User: How does a nanobody grip a site where greasy side chains lie among acidic ones, so that burying the former risks stripping water from the latter? The target is a bacterial AB hydrolase-1 domain-containing protein.

Target sequence: MVETRILTPRGVTLAGTFVSPVDSVDAAVLFSHSFLADRHSAEHFDRLARQYRAAGYATLEFDYSGHGQSGDEIITLDAEVEDLRAASGWLADQGYSRQIVHAHSFGASVALTARPKAVLTYILSSPRIGPMSVDWRQIFSEDQLADLEQIGATTIPDDSASMRRQFTISKQTLADLSMGDANKLLAGLDKPTLIIHDATDAEFGLLEMTQEAFPLLPNGSRVEVAQDAFFGESINVEALDAPSLEWVRRWVPVVRGR

Starting nanobody: EVQLVESGGGVVQPGGSLRLSCVASRIPFRFSSMAWYRQTPGNQRDWLATILISGETNYADSVKGRFTVSRDNAKNTVYLQMNSLRPEDTALYYCRDYDREYWGQGTLVTVSS

A model of the two together, with the target as the first chain:
């Protein structure tokens, strides 16, 4: 397990955890976490990373700018797109030219926008691939709204296990979260893509978005709906992760080193 | 350190009402979609109601018209108002923070004569 630091074109340093199996050659899984999360994705990514490594893939879990242990910055889609491309570039420099992106929620929007050159396939868990109608005035305090108007930015407390005390956001951050568009996110996508929903995603409107977007996915793409939740107590965690493992073996089979 | 704490459960007669609360501490609550579930022994948790970040609400057919979910972002609290309670509503009731993937420990509701 190796703590790593990745420099972005903007000068922000990303913090990550890179682990390669002894016999890995050139295949790696790159994780893309969601808004206000971190590289662990509430242990979801840690679990998946262990299983991917057991199957012979190297793994990179990293914190986006403004998250976790990465350098501070206003959180925007554009910044996270550059971050993911930088992380992919870093993996390629380590010899991992055959990459899978495993993204969760808003992290899927980042991945579909970024489309790093080395990525051969995408796994998207609970992706948000449609618009979200939100009246942000109903969510922010008056002080936060005043800061957004006067300074162009405001903060949200970070209650995660990280050492970060707060997230910094702007009106652009809010626009990025609200203005999902399946046609734009999936335009020109030619890499086979697995979308996985857990048993609860329909309760949050996500399955309908995926159903409407499905005709836009390239040939070979698939949608799975799991029988359990991705998080919390699960009776059958192995069955929950099996579609992802089968997918990577199919599309990016590993060649064990000599 | 991070908690969802349910309260307001208890024993109530059929036809009665209860209001459950779920207080989120040390979570950016305003950026979380929240939901209520219930569980009887030996069964999976049943989804009851969701309140999205937008304020939009959705309900399971079994409780629609009887239960109402709401939130108070200033107090980091989500509520479940339960009216016209029936014996089959007896269960352990959980709140869930979907975006942070936390579950509360539950509050027991017993509906009996």
């Amino acid at each position: 397990m190796v703590e790593t630091r990745i420099l972005t074109p903007r000068g922000v340093t990303l913090a990550g955890t890179f682990v390669s199996p002894v016999d890995s050659v050139d295949a790696a899984v790159l994780f893309s976490h969601s808004f206000l999360a971190d590289r662990h994705s509430a242990e979801h990514f840690d679990r998946l990373a262990r299983q991917y490594r057991a199957a012979g893939y190297a793994t990179l879990e990293f914190d986006y700018s403004g998250h976790g242990q990465s350098g501070d910055e206003i959180i925007t889609l554009d910044a996270e797109v550059e971050d993911l491309r930088a992380a992919s570039g870093w993996l390629a420099d380590q010899g991992y030219s055959r990459q899978i992106v495993h993204a969760h929620s808003f992290g899927a929007s980042v991945a579909l926008t970024a489309r790093p050159k080395a990525v051969l396939t995408y796994i998207l868990s609970s992706p948000r691939i449609g618009p979200m109608s939100v009246d942000w005035r109903q969510i922010f305090s008056e002080d936060q709204l005043a800061d957004l108007e006067q300074i162009g930015a405001t903060t949200i407390p970070d209650d995660s296990a990280s050492m970060r005390r707060q997230f910094t956001i702007s009106k652009q951050t809010l626009a990025d979260l609200s203005m999902g568009d399946a046609n734009k996110l999936l335009a020109g996508l030619d890499k086979p893509t697995l979308i996985i929903h857990d048993a609860t995603d329909a309760e949050f409107g996500l399955l309908e978005m995926t159903q409407e977007a499905f005709p836009l996915l390239p040939n070979g793409s698939r949608v799975e709906v799991a029988q359990d939740a991705f998080f919390g107590e699960s009776i059958n965690v192995e069955a929950l992760d099996a579609p992802s493992l089968e997918w990577v073996r199919r599309w990016v089979p590993v060649v064990r080193g000599r | 350190e991070v908690q969802l704490v349910e309260s307001g459960g208890g024993v109530v007669q059929p036809g009665g009402s209860l209001r459950l609360s779920c207080v989120a501490s040390r979570i950016p609550f305003r950026f979380s979609s929240m939901a209520w579930y219930r569980q009887t022994p030996g069964n999976q948790r049943d989804w009851l109601a969701t309140i999205l970040i937008s304020g939009e609400t959705n309900y399971a057919d079994s409780v629609k018209g009887r239960f109402t979910v709401s939130r108070d972002n200033a107090k980091n609290t989500v509520y479940l108002q339960m009216n016209s309670l029936r014996p089959e509503d007896t269960a352990l009731y959980y709140c869930r923070d979907y975006d942070r993937e936390y579950w509360g420990q539950g509050t027991l509701v017993t509906v009996s004569s």

Model: In principle, it has to fit the nonpolar patches while leaving each charge a partner or access to water. All structures and outcomes here are computed, and none is measured. Numbering runs sequentially along each chain, without an antibody scheme. The starting nanobody is the initial parent sequence, and it has no reliable predicted pose.

User: What does Tyr98Trp do in the binder's CDR3?

Model: It is predicted to weaken binding. Tryptophan brings a larger ring and lacks the hydroxyl, but neither version docks convincingly, so contacts cannot explain the decline. Tyr98 stays.

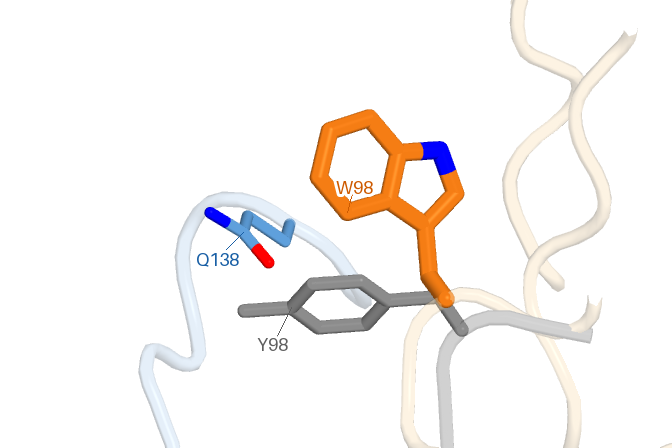
Tyr98Trp near target Gln138, with the old binder laid onto the new pose, the old side chain gray, the new one orange and target residues blue. Each close-up shows one of several predicted models, with close polar atoms joined by dashes; the text goes by what most predictions agree on, which may be fewer bonds.

User: How about Phe31Leu + Arg96His, in CDR1 and CDR3?

Model: Predicted binding is essentially unchanged. One mutation removes an aromatic ring and the other most of a positive charge, but the pose remains uncertain and their separate effects are unknown. Neither is kept.

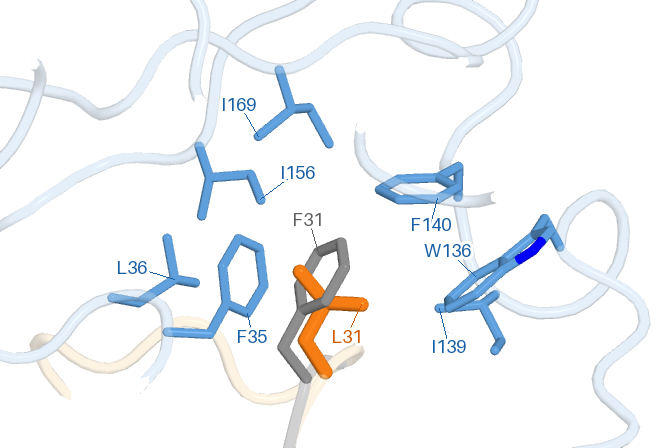
Phe31Leu among target Phe35, Leu36, Trp136, Ile139, Phe140 and Ile156.

User: And Asn58Lys + Tyr98Thr?

Model: This design underperforms in silico. It adds a charge to CDR2 and takes a ring from CDR3, but with no dependable pose and two mutations at once, the cause is unclear. The parent sequence stands.

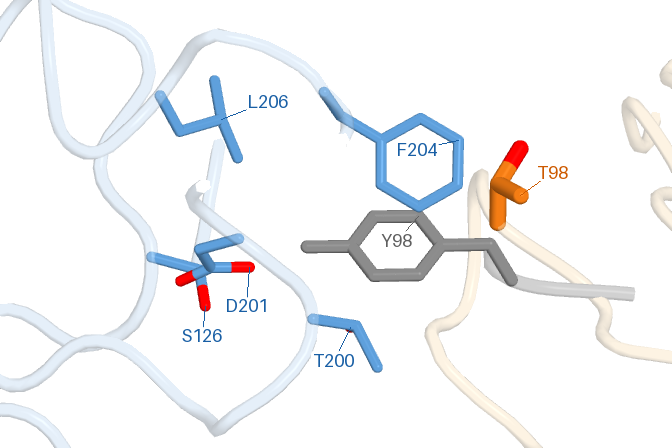
Tyr98Thr with target Ser126, Thr200, Asp201, Phe204 and Leu206.

User: What happens with Arg26Pro in CDR1?

Model: Predicted binding is weaker. Proline restricts the backbone and removes a positive charge that might suit an acidic surface, though neither design has a settled pose to support that inference. Arg26 is retained.

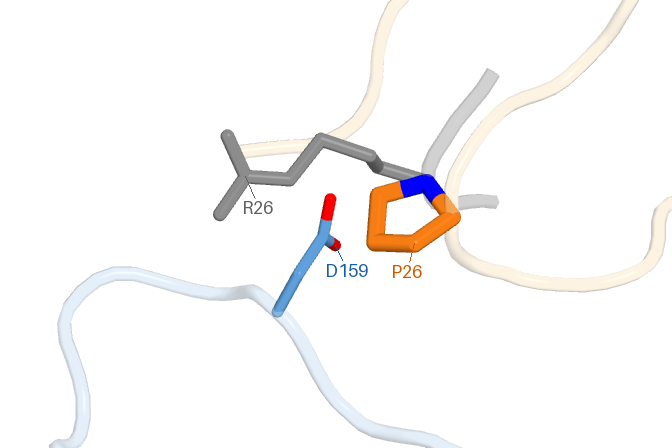
Arg26Pro beside target Asp159.

User: What about Glu101Gly in CDR3?

Model: It is predicted to strengthen binding, and a credible pose emerges. Gly101 only grazes target Phe231 and Gly232, so the benefit probably comes from what is removed: a bulky, negative side chain facing an already acidic site. Extra loop flexibility may also help. This design becomes the parent sequence.

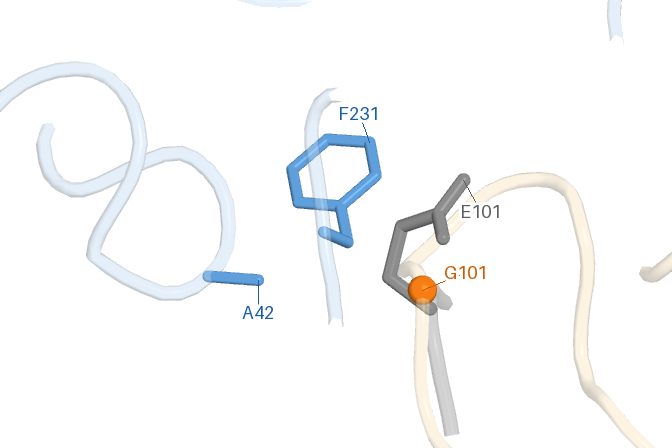
Glu101Gly near target Ala42 and Phe231.

User: How does Tyr98Leu + Gly101His fare in the same loop?

Model: Predicted binding is much weaker, and the pose becomes unreliable. In the parent sequence, Tyr98 hydrogen-bonds to target Asp201 and rests against Phe204. Leucine cannot make that bond, while histidine might crowd the spot beside target Phe231 and Gly232. Either could be responsible, and both are dropped.

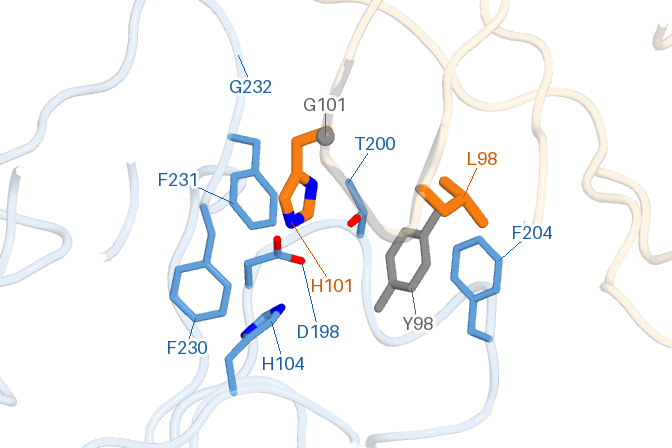
Tyr98Leu + Gly101His laid onto the earlier design's pose, near target Thr200, Phe204, Phe231 and Gly232.

User: And Tyr98Leu alone?

Model: It is predicted to impair binding severely, again leaving no trustworthy pose. This mutation is therefore damaging enough without His101, whose own effect stays unknown. Tyrosine seems to fit because it pairs a ring for target Phe204 with a hydroxyl for Asp201. Leucine, tryptophan and threonine all lack that combination, although the latter two were tried on a poorly docked parent sequence. Tyr98 remains.

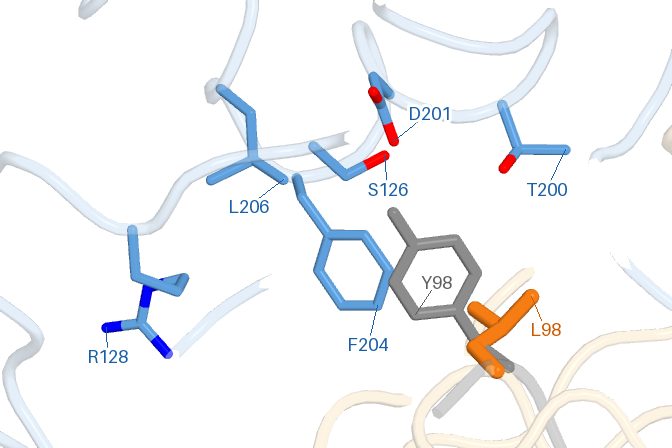
Tyr98Leu with target Arg128, Thr200, Asp201, Phe204 and Leu206.

User: What does Asn58Phe do in CDR2?

Model: The design underperforms in silico. Both side chains merely brush target Glu203, so the ring finds no nonpolar partner. Elsewhere, binder Arg26 and Ile53 settle against target Ser160 and Ile139, and binder Asp99 gains a salt bridge with target Arg128. However, binder Arg30 and Phe31 lose contact with target Ile139 and Leu174, respectively. These mixed shifts offer no clear explanation, and Asn58 stays.

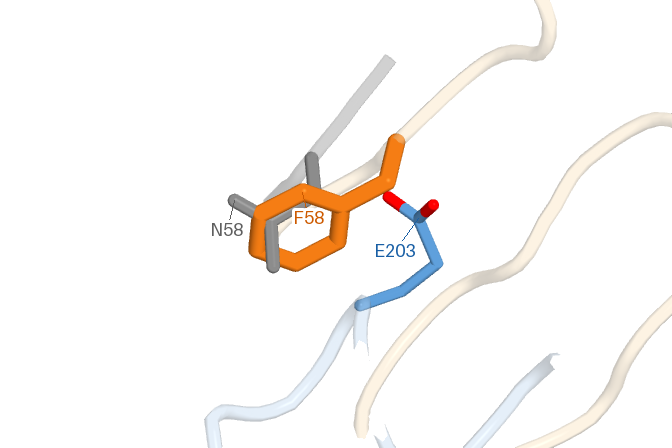
Asn58Phe beside target Glu203.

User: What about Ile27Thr + Ile53Leu, in CDR1 and CDR2?

Model: The pair is predicted to improve binding. Ile27 only skims target Asp159, whereas the smaller, polar Thr27 sits against it. Ile53 has slight contact with target Ile139, whereas Leu53 lies against Val134 and forms a backbone-to-backbone hydrogen bond with Asp135. Binder Ser54 makes a similar bond with target Ser133, and binder Ala35 reaches target Phe204, although binder Pro28 and Phe31 lose target Leu36 and Leu174.

Moving the branch away from the backbone at position 53 may let CDR2 lie closer to the target loop, but neither mutation can be credited alone. Both enter the parent sequence.

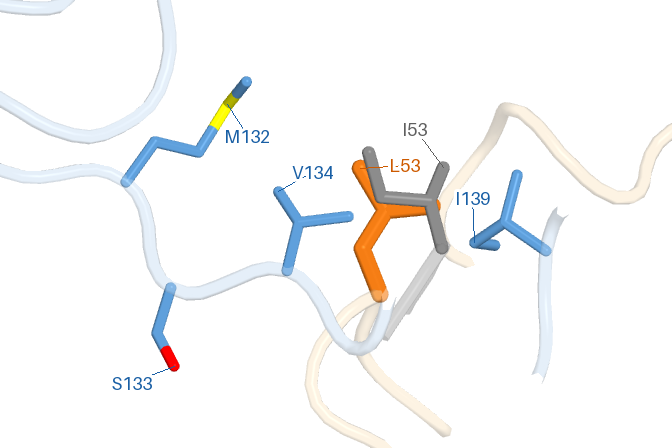
Ile53Leu with target Met132, Ser133, Val134 and Ile139.

User: How does Pro28Val do in CDR1?

Model: Predicted binding is stronger. Pro28 has no consistent partner in the parent sequence, while Val28 nestles against target Leu36 and Phe167. A branched nonpolar side chain plausibly suits that greasy patch, and losing the proline ring may help the loop reach it. Binder Arg100 also gains a hydrogen bond to the backbone of target Phe35. Val28 is carried forward.

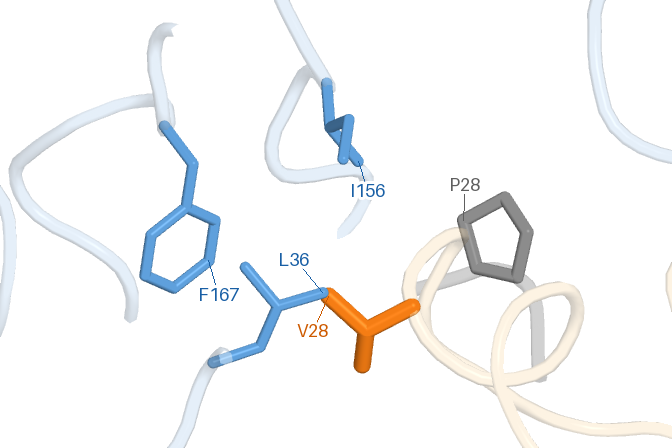
Pro28Val near target Leu36, Ile156 and Phe167, with the old binder laid onto the new pose.

User: And Glu56Thr in CDR2?

Model: It is predicted to weaken binding. Neither residue touches the target consistently, and the only other change is that binder Arg100 now leans on target Leu36. The contacts do not account for this result. Glu56 is kept.

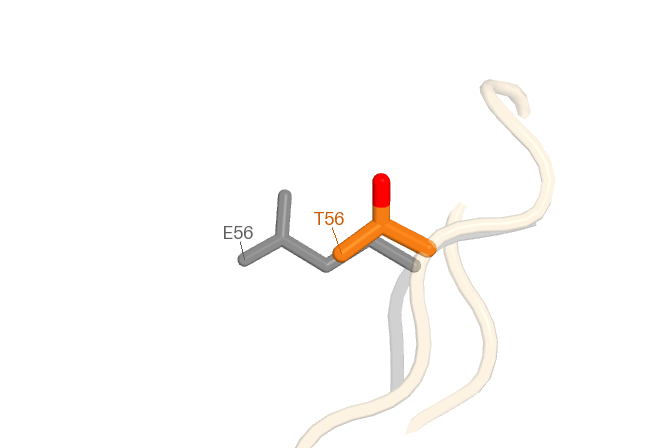
Glu56Thr, with no target residue close enough to be drawn.

User: What happens with Ser33Arg in CDR1?

Model: This design underperforms badly in silico and loses its well-defined pose. Ser33 sits directly against target Phe204, where a long, charged arginine probably has too little room. The small serine stays.

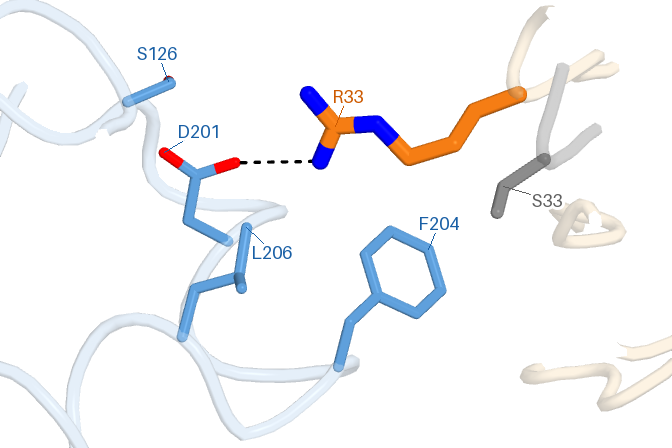
Ser33Arg with target Ser126, Asp201, Phe204 and Leu206.

User: What about Arg96Leu in CDR3?

Model: It outperforms the parent sequence in silico. Arg96 touches and hydrogen-bonds to target Thr200. Leu96 gives up the bond but contacts both Thr200 and Phe204. Binder Tyr98 also draws against target Thr200 and Asp201, and binder Tyr102 reaches target Ala42. A compact nonpolar side chain apparently serves this spot better than a charge that is costly to bury. Leu96 joins the parent sequence.

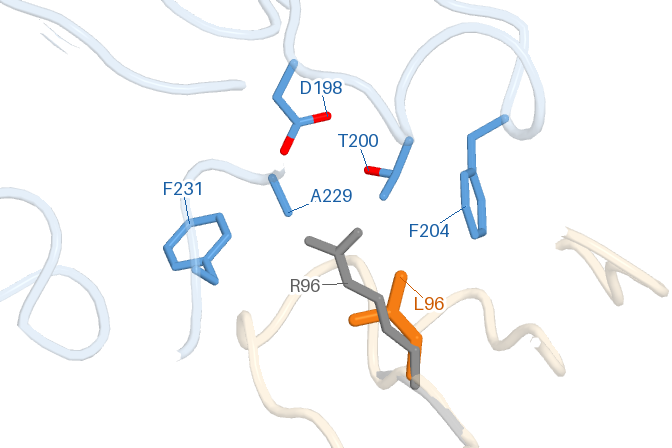
Arg96Leu with target Asp198, Thr200, Phe204, Ala229 and Phe231.

User: How does Leu53Phe + Arg100Met fare, in CDR2 and CDR3?

Model: Together they are predicted to impair binding. Phe53 spreads over target Met132, Val134, Trp136 and Ile139 but loses the backbone bond to Asp135. Binder Ser54 parts from target Ser133, and binder Leu52 from Phe204, while binder Phe31 gains target Phe35. Met100 cannot replace arginine's hydrogen bond to the Phe35 backbone and only brushes target Phe35, Leu36 and Ala42. The added packing seems not to repay the lost bonds, though the blame cannot be divided. Neither mutation is kept.

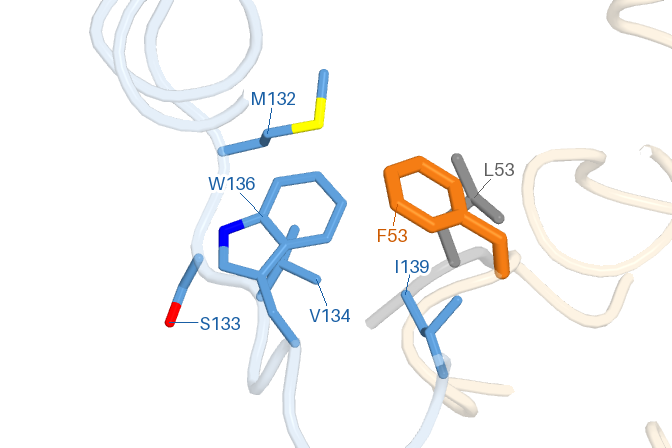
Leu53Phe with target Met132, Ser133, Val134, Trp136 and Ile139.

User: Which design comes out best overall?

Model: It is the one carrying Ile27Thr + Pro28Val + Ile53Leu + Arg96Leu + Glu101Gly. Its predicted binding is far stronger than the starting nanobody's, and its interface is modelled with confidence.

Final nanobody: EVQLVESGGGVVQPGGSLRLSCVASRTVFRFSSMAWYRQTPGNQRDWLATILLSGETNYADSVKGRFTVSRDNAKNTVYLQMNSLRPEDTALYYCLDYDRGYWGQGTLVTVSS

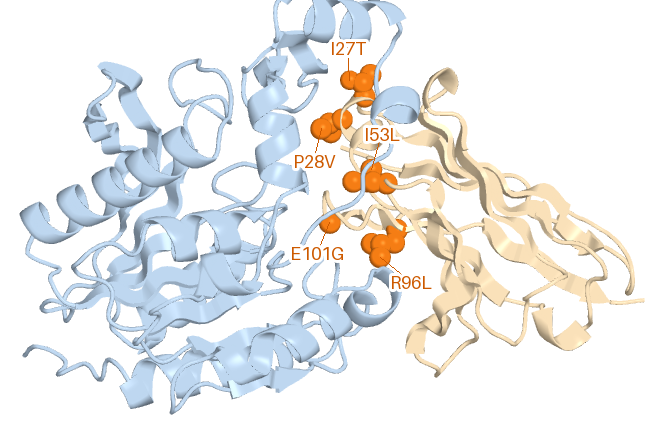
The whole final complex, with the target pale blue, the binder pale orange and side chains that differ from the start as orange spheres.

User: So what does this target want from a binder?

Model: The predictions favor a snug, largely uncharged pocket around target Phe204, built from binder Ser33, Ala35, Thr50, Leu52, Leu96 and Tyr98. Position 33 appears to need a small side chain, 96 a nonpolar one, and 98 a ring that also hydrogen-bonds to target Asp201. Framework Tyr37, Trp47 and Trp103 extend this surface over target Thr200 and Glu203.

A second nonpolar patch takes binder Val28 against target Leu36 and Phe167, and binder Phe31 against Leu36, Trp136, Ile139, Phe140 and Ile156. Polar contacts complete the modelled interface: binder Leu53 and Ser54 pair their backbones with target Asp135 and Ser133, binder Thr27 meets target Asp159, and binder Arg100 bonds to the backbone of target Phe35. Binder Arg26 and Asp99 form salt bridges with target Asp158 and Arg128, respectively.

The predictions favor glycine over glutamate at binder position 101 and disfavor arginine at 33 or 96, replacing Tyr98, and phenylalanine at 58. They also weigh against adding hydrophobic bulk at the cost of hydrogen bonds to the target's backbone.